Substitutions in a nanobody against an actinomycete protein

The target was an AMP-binding enzyme C-terminal domain-containing protein from Actinomycetes.

Target sequence: MGRGSAVVNTGGEKVYPLEVEEALLTHPAVADAVVLGAPDARFGEIVTAVVERSGDVSAEELLAHVDGLLAGYKRPRHILFRPSMDRTPTGKVDLVRLREEMIRDRGEGAAS

Starting nanobody, numbered sequentially along the chain: QVQLQESGGGLVQPGGSLRLSCAASGSISGSSYLGWYRQAPGKQREPVAISLSYGGTLYAEPVKGRFTISRDNAQNKVYLQMNSLKPEDTAVYYCWLRYGGGRGQSWGQGTQVTVSS

Modelled complex:
Amino acid sequence: MGRGSAVVNTGGEKVYPLEVEEALLTHPAVADAVVLGAPDARFGEIVTAVVERSGDVSAEELLAHVDGLLAGYKRPRHILFRPSMDRTPTGKVDLVRLREEMIRDRGEGAAS
Amino acid sequence: QVQLQESGGGLVQPGGSLRLSCAASGSISGSSYLGWYRQAPGKQREPVAISLSYGGTLYAEPVKGRFTISRDNAQNKVYLQMNSLKPEDTAVYYCWLRYGGGRGQSWGQGTQVTVSS
């Protein structure tokens, strides 16, 4: 996996994006997942996930799935669904773009 | 499409053991995820034990320490050793395989496990 995603430091805990990505990918309706840190005033960073679906699944269902498999501090605090990750032929993803989209999506959700 | 067939289910007393097998019609060495789900009556299908693409395994909390997943890539089989069985383990157990990169997934037909005194 080359360099991969950066370790997320949330509230003093270290979370490795690959571990959370793999847990999400064990859900049959998840086609792809990218886990990344997003800024958070309380925790410094929080765990977030961008998910491409291959079937009908809600964020609530994915969180319940992960809760059964991983320790609680590793669960994503926010999930953004995308129709595609737009990976290159070599499998690379634009992490900067995805992080910007996540921050924007959280800002809109936080205002409501 | 790879076809999966489970076997080894049955009726067992609490505290007993069973070993489930899943035979694949094609190679499992190209899979990203391979493992077991279960579904009890009136409940949603839930993960039990999954062999991960980069090594390691994920086990659902209620089965940790009691169940062990293993695979035999040469024979295209995956196994679930279930020890210290409890009535709450009663369910239909499904083998599941997923190839990487969205290349598809397959489910078995299921095998019934019943834990009852």
């Amino acid at each position: 996996m080359g360099r991969g995603s950066a370790v997320v430091n949330t509230g003093g805990e270290k979370v490795y994006p690959l571990e959370v990505e793999e847990a999400l990918l064990t859900h049959p309706a998840v086609a792809d997942a990218v886990v990344l840190g997003a800024p958070d005033a309380r925790f410094g960073e929080i765990v977030t996930a961008v998910v491409e679906r291959s079937g009908d699944v809600s964020a609530e269902e994915l969180l319940a799935h992960v809760d059964g498999l991983l320790a609680g501090y590793k669960r994503p605090r926010h999930i953004l669904f995308r129709p595609s990750m737009d990976r290159t032929p070599t499998g690379k993803v634009d992490l900067v773009r995805l992080r910007e989209e996540m921050i924007r999506d959280r800002g809109e959700g936080a205002a409501s | 499409q790879v076809q999966l067939q489970e076997s080894g289910g049955g009726l067992v007393q609490p505290g007993g053991s069973l070993r489930l097998s899943c035979a694949a019609s094609g190679s499992i060495s190209g899979s990203s995820y391979l493992g077991w789900y279960r579904q009890a009556p009136g409940k949603q299908r839930e993960p039990v034990a999954i062999s991960l693409s980069y090594g390691g395994t994920l086990y659902a909390e209620p089965v940790k320490g009691r169940f062990t997943i293993s695979r035999d890539n040469a024979q295209n089989k995956v196994y679930l050793q279930m020890n210290s069985l409890k009535p709450e383990d009663t369910a239909v157990y499904y083998c599941w395989l997923r190839y990487g990169g969205g290349r598809g997934q397959s489910w078995g037909q299921g095998t019934q496990v019943t834990v009852s005194s």

Every structure here was computed, and every statement about binding is a prediction from a modeled interface, not a measurement.

The first trial paired L52F with S53L in the nanobody's CDR2, and this variant was predicted to bind far more loosely than the starting design. Originally, Leu52 rested against the target's Glu22, and Ser53 formed a hydrogen bond with it. With both side chains enlarged, no reliable binding arrangement emerged. Crowding near Glu22 may have been responsible, though the trial could not separate the two substitutions. The starting design remained the reference, the best design so far.

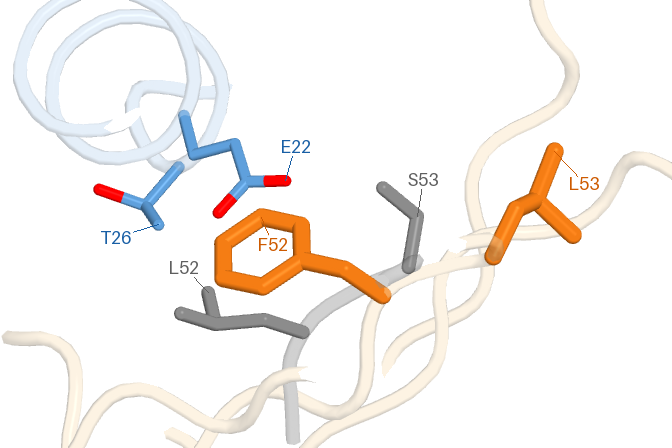
L52F and S53L are shown near Glu22 and Thr26, with old side chains in gray, new ones in orange and target residues in blue. The close-ups each come from a single predicted structure, whose polar contacts are dashed; only those that persist from model to model count as bonds in the text.

With I50L, also in CDR2, predicted binding went up. Ile50 had lain against the target's Thr26. Leucine kept that contact and also reached the target's Leu69, while the binder's Tyr33 gained a hydrogen bond to Glu22. Leucine is the same size as isoleucine but branches farther from the backbone, which probably let it bridge the two target helices carrying Thr26 and Leu69. This design became the reference.

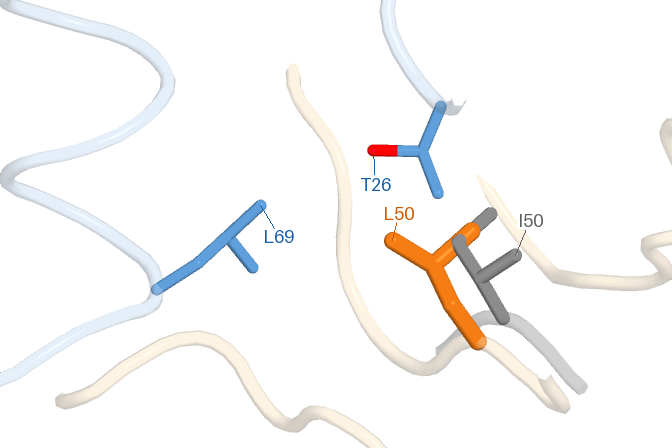
I50L is shown with the target's Thr26 and Leu69.

For R98M, in CDR3, the prediction was a large loss of affinity. In the reference, Arg98 made hydrogen bonds to the target's backbone at Leu25 and Val30, where a helix gives way to a loop. The methionine variant could not be placed with confidence. Methionine is long and flexible too, but its side chain cannot donate hydrogen bonds, so the arginine's polar tip was probably what mattered.

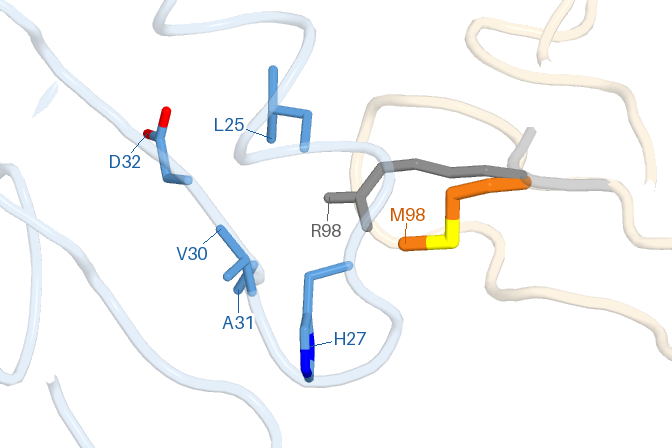
R98M is laid onto the earlier design's pose, near the target's Leu25, His27 and Val30.

Applied together in CDR2, Y54D and L58P were predicted to be very detrimental. Tyr54 had no lasting target contact in this reference, whereas Leu58 nestled against the target's Ala23 and Leu69. The variant had no dependable bound structure. Proline could have removed that packing and distorted the backbone, and aspartate could have been repelled by the target's Glu22, but neither was tested alone.

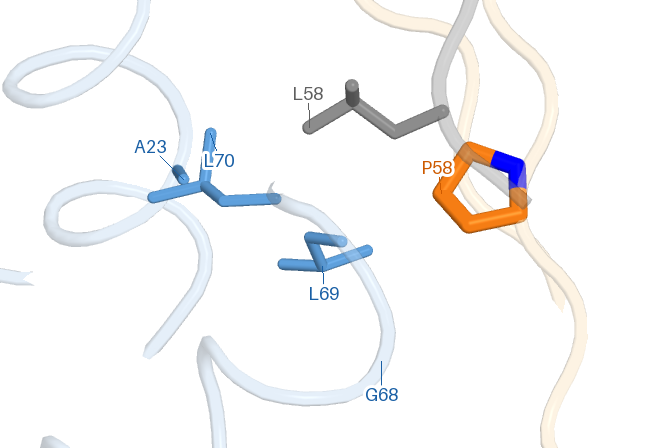
L58P is shown with the target's Ala23, Gly68, Leu69 and Leu70.

The binder carrying Y54R and R98P was expected to hold the target much more loosely. It exchanged the largely idle Tyr54 for a positive charge, but gave up the side chain that bonded to the target's backbone at Leu25 and Val30. Again, no trustworthy complex emerged. Losing Arg98 seemed a sufficient explanation, given the methionine result, so we learned little about arginine at position 54.

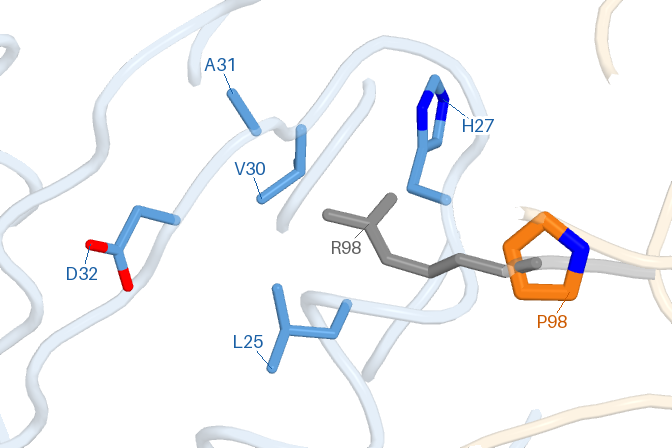
R98P is laid onto the earlier design's pose, near the target's Leu25, His27 and Val30.

What happened with Y54S was that predicted binding rose. Where the tyrosine had made no consistent contact, serine formed hydrogen bonds with the target's Glu22 through both its side chain and its backbone. A small hydroxyl-bearing residue plausibly let the loop settle around the glutamate's carboxylate. The design with Leu50 and Ser54 became the reference.

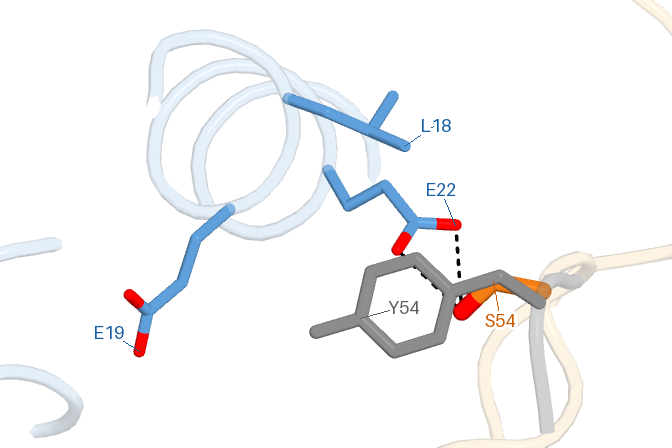
Y54S is shown with the target's Leu18, Glu19 and Glu22.

Next came L58Y, and the predicted outcome was a steep drop in affinity. Leu58 had fitted against the target's Ala23 and Leu69, but with tyrosine the model found no convincing way to seat the nanobody. The ring and its hydroxyl were probably too much for a small nonpolar site.

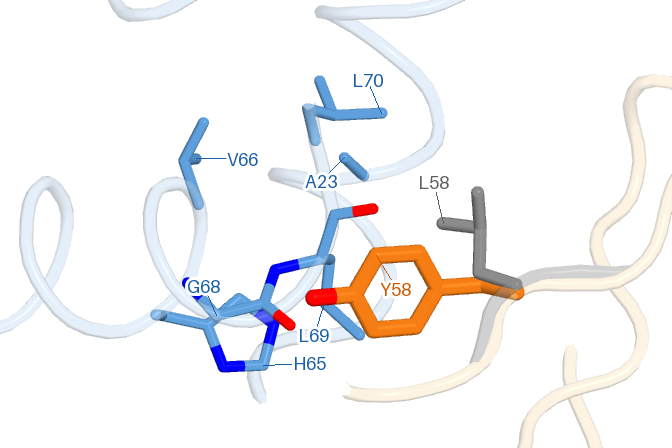
L58Y is laid onto the earlier design's pose, near the target's Ala23, His65 and Leu69.

Applied to the reference, Y33M in CDR1 and S53A in CDR2 were together predicted to be beneficial. Tyr33 had covered the target's Glu22, Leu25 and Thr26, and methionine retained Glu22 and Leu25. Ser53 had formed a hydrogen bond to Glu22, and alanine bonded to it through the backbone instead, so a hydroxyl was apparently dispensable there.

CDR3 adjusted as well. Arg98 gained packing against the target's Leu25 and a hydrogen bond to the backbone of Ala31, while giving up those it had by then to the backbone of His27 and Pro28. The binder's Trp96 lost touch with Pro28. With gains and losses mixed, neither substitution could take the credit alone, and both were carried into the new reference.

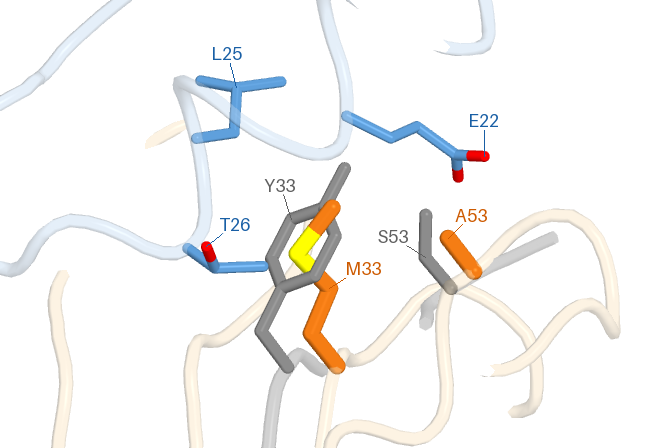
Y33M and S53A are shown with the target's Glu22, Leu25 and Thr26.

With S54H, the nanobody was predicted to bind more loosely. Histidine still offered the target's Glu22 a hydrogen bond, but the backbone bond that Ser54 had made was gone. Taken with the earlier tyrosine, this suggested that a ring here kept the loop from approaching the glutamate as well as serine allowed. Serine stayed.

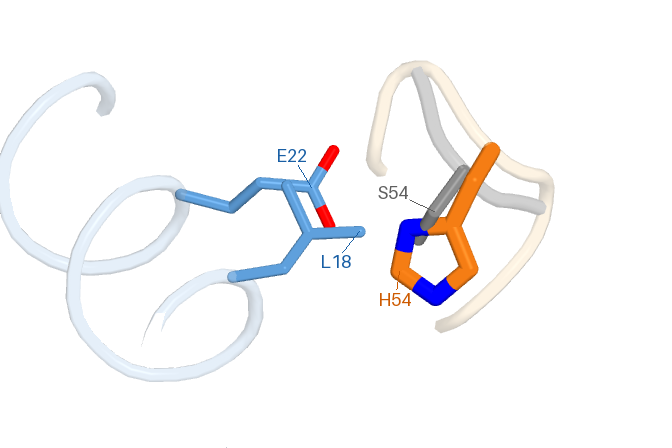
S54H is shown with the target's Leu18 and Glu22.

When L58I was tried, computed binding went down sharply. Isoleucine touched the target's Ala23 and Leu69, just as leucine had, so the contacts did not explain the result. A difference in fit caused by branching next to the backbone was one possibility. Notice that the reverse exchange had been favored at position 50: these isomers were not interchangeable at either site.

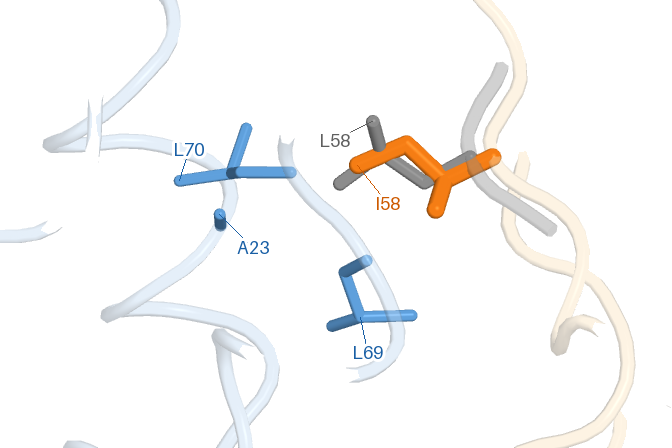
L58I is shown with the target's Ala23, Leu69 and Leu70.

For L58V, the forecast was a large loss of affinity. The shorter valine kept the target's Leu69 but no longer reached Ala23, and the nanobody shifted on the target. Its Pro47 and Leu50 both came away from Leu69, and its Met33 came away from Leu25. Leu58 thus appeared to help position the whole binding face.

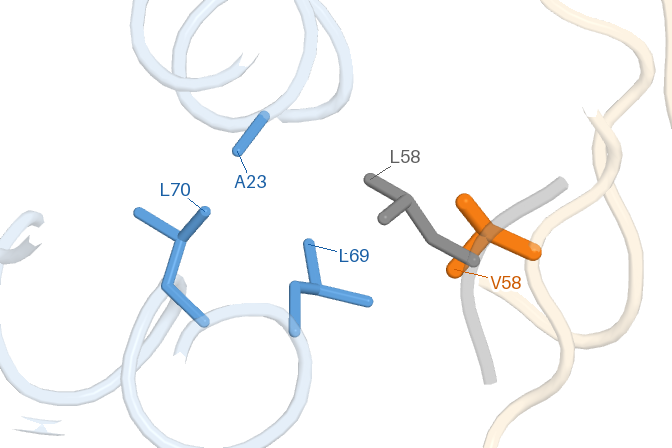
L58V is shown with the target's Ala23, Leu69 and Leu70.

L58Y was then applied to the reference containing Met33 and Ala53, and was predicted to be strongly detrimental here too. This time a bound structure emerged, but it was displaced. Tyrosine touched the target's Leu69 and missed Ala23. The binder's Pro47 and Leu50 lost Leu69, and its framework residue Glu61 lost a backbone-to-backbone hydrogen bond with the target's Gly68. Both a smaller and a larger residue had now unsettled this patch, suggesting a need for a particular shape.

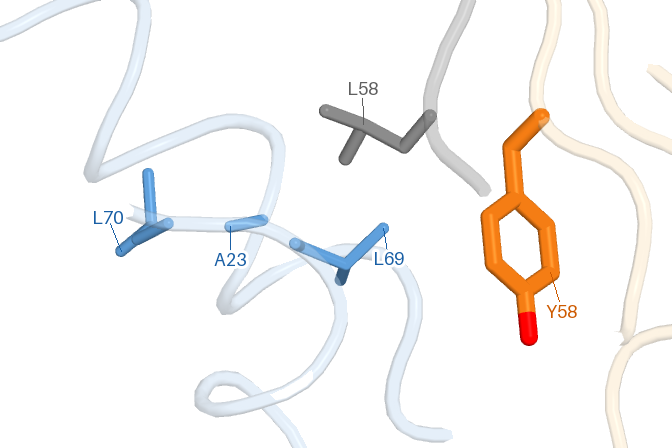
L58Y is shown with the target's Ala23, Leu69 and Leu70.

The combination of S31I and M33L in CDR1 gave a binder modeled as far weaker. Position 31 made no persistent target contact as either serine or isoleucine. Met33 had packed against the target's Glu22 and Leu25, whereas leucine only grazed Leu25 and Thr26. Arg98 regained a hydrogen bond to the backbone of the target's His27, evidently without making up the difference. Leucine's shorter reach was a likely cause, although an indirect effect of Ile31 on the loop could not be excluded.

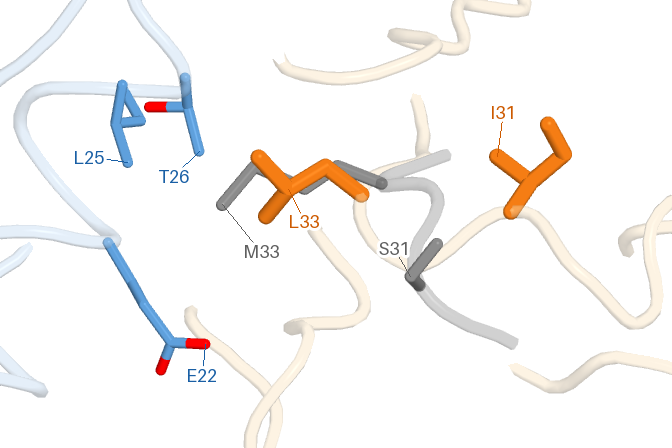
M33L and S31I are shown with the target's Glu22, Leu25 and Thr26.

With M33N alone, expected binding fell a long way. Methionine's packing against the target's Glu22 and Leu25 gave way to a model with no credible placement. Asparagine is short and polar, and it probably could not cover Leu25 and the carbon portion of Glu22 as methionine and tyrosine had.

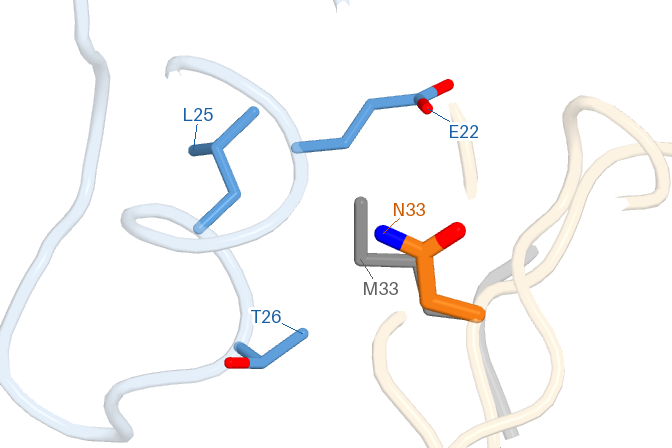
M33N is shown with the target's Glu22, Leu25 and Thr26.

For L58I together with Y59H, both in CDR2, the prediction was much lower affinity. Ile58 kept the target's Leu69 but lost Ala23. Tyr59 had only brushed the target's Gly68 and Leu69, and histidine made no regular contact. A salt bridge appeared between the binder's Arg103 and the target's Glu52, but did not rescue the variant. Since L58I had already fared badly alone, the contribution of Y59H remained unclear.

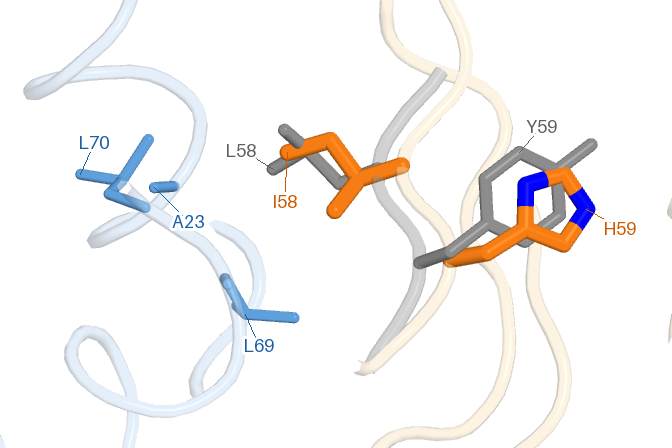
L58I and Y59H are shown with the target's Ala23, Leu69 and Leu70.

Applied to this binder, M33E was predicted to be highly unfavorable. It put a carboxylate where methionine had lain against the target's Glu22 and Leu25, and the complex could no longer be modeled reliably. A negative charge would be expected to repel Glu22 and suit the leucine poorly. Because neutral asparagine had also fared badly, however, lost nonpolar packing may have been enough.

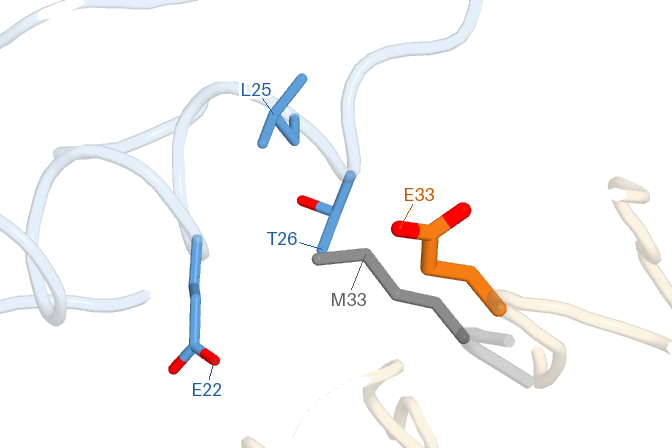
M33E is shown with the target's Glu22, Leu25 and Thr26.

With L52F on its own, the nanobody was predicted to bind far more loosely. Phenylalanine kept leucine's contact with the target's Glu22 and added Thr26. But the binder's Ser54 lost its backbone hydrogen bond to Glu22, and its Tyr37 lost its packing against the target's Pro28. The bulkier ring seemed to gain its extra contact at the expense of other parts of the interface. This also suggested that L52F could have accounted for the first trial's result without S53L.

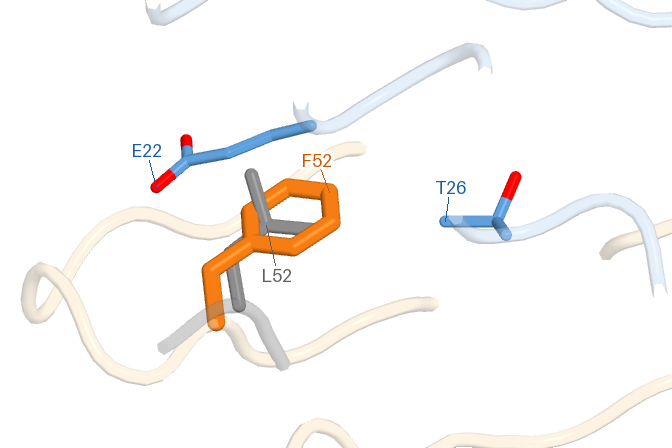
L52F is shown with the target's Glu22 and Thr26.

The best design overall was therefore the reference that combined Y33M, I50L, S53A and Y54S. It had a confidently modeled interface and was predicted to bind far better than the starting nanobody.

Final sequence: QVQLQESGGGLVQPGGSLRLSCAASGSISGSSMLGWYRQAPGKQREPVALSLASGGTLYAEPVKGRFTISRDNAQNKVYLQMNSLKPEDTAVYYCWLRYGGGRGQSWGQGTQVTVSS

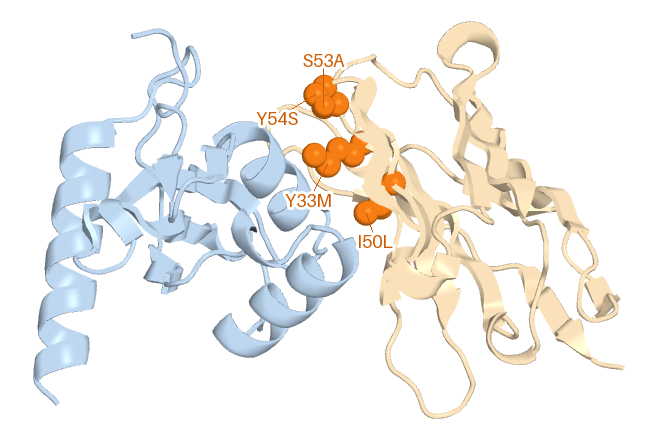
The final complex is shown with the target in pale blue, the binder in pale orange and the side chains that differ from the start as orange spheres.

So what did this target want from a binder? Around its Glu22, the predictions favored a compact CDR2, with leucine at 52, serine at 54, and backbone hydrogen bonds from positions 53 and 54. Rings at 52 or 54 were disfavored. At binder position 33, they favored a long, largely nonpolar side chain lying across Glu22 and Leu25, with methionine doing best in combination with Ala53. Short polar or acidic residues were ones to avoid there.

Around the target's Leu69, the predictions favored leucine at both binder positions 50 and 58, the first bridging to Thr26 and the second to Ala23. Position 58 was especially particular, with isoleucine, valine and tyrosine each strongly disfavored. At position 98, the preference was for keeping arginine, whose tip bonded to the target's backbone at Leu25, Val30 and Ala31.

The remaining contacts came from binder residues that were never varied: Tyr37, Gln105 and Trp107 around the target's Pro28, Tyr37 and Trp96 at Thr26, Pro47 against His65 and Leu69, and Glu61 at Gly68. Overall, the predictions favored closely fitting nonpolar side chains and well-placed hydrogen bond donors over added bulk.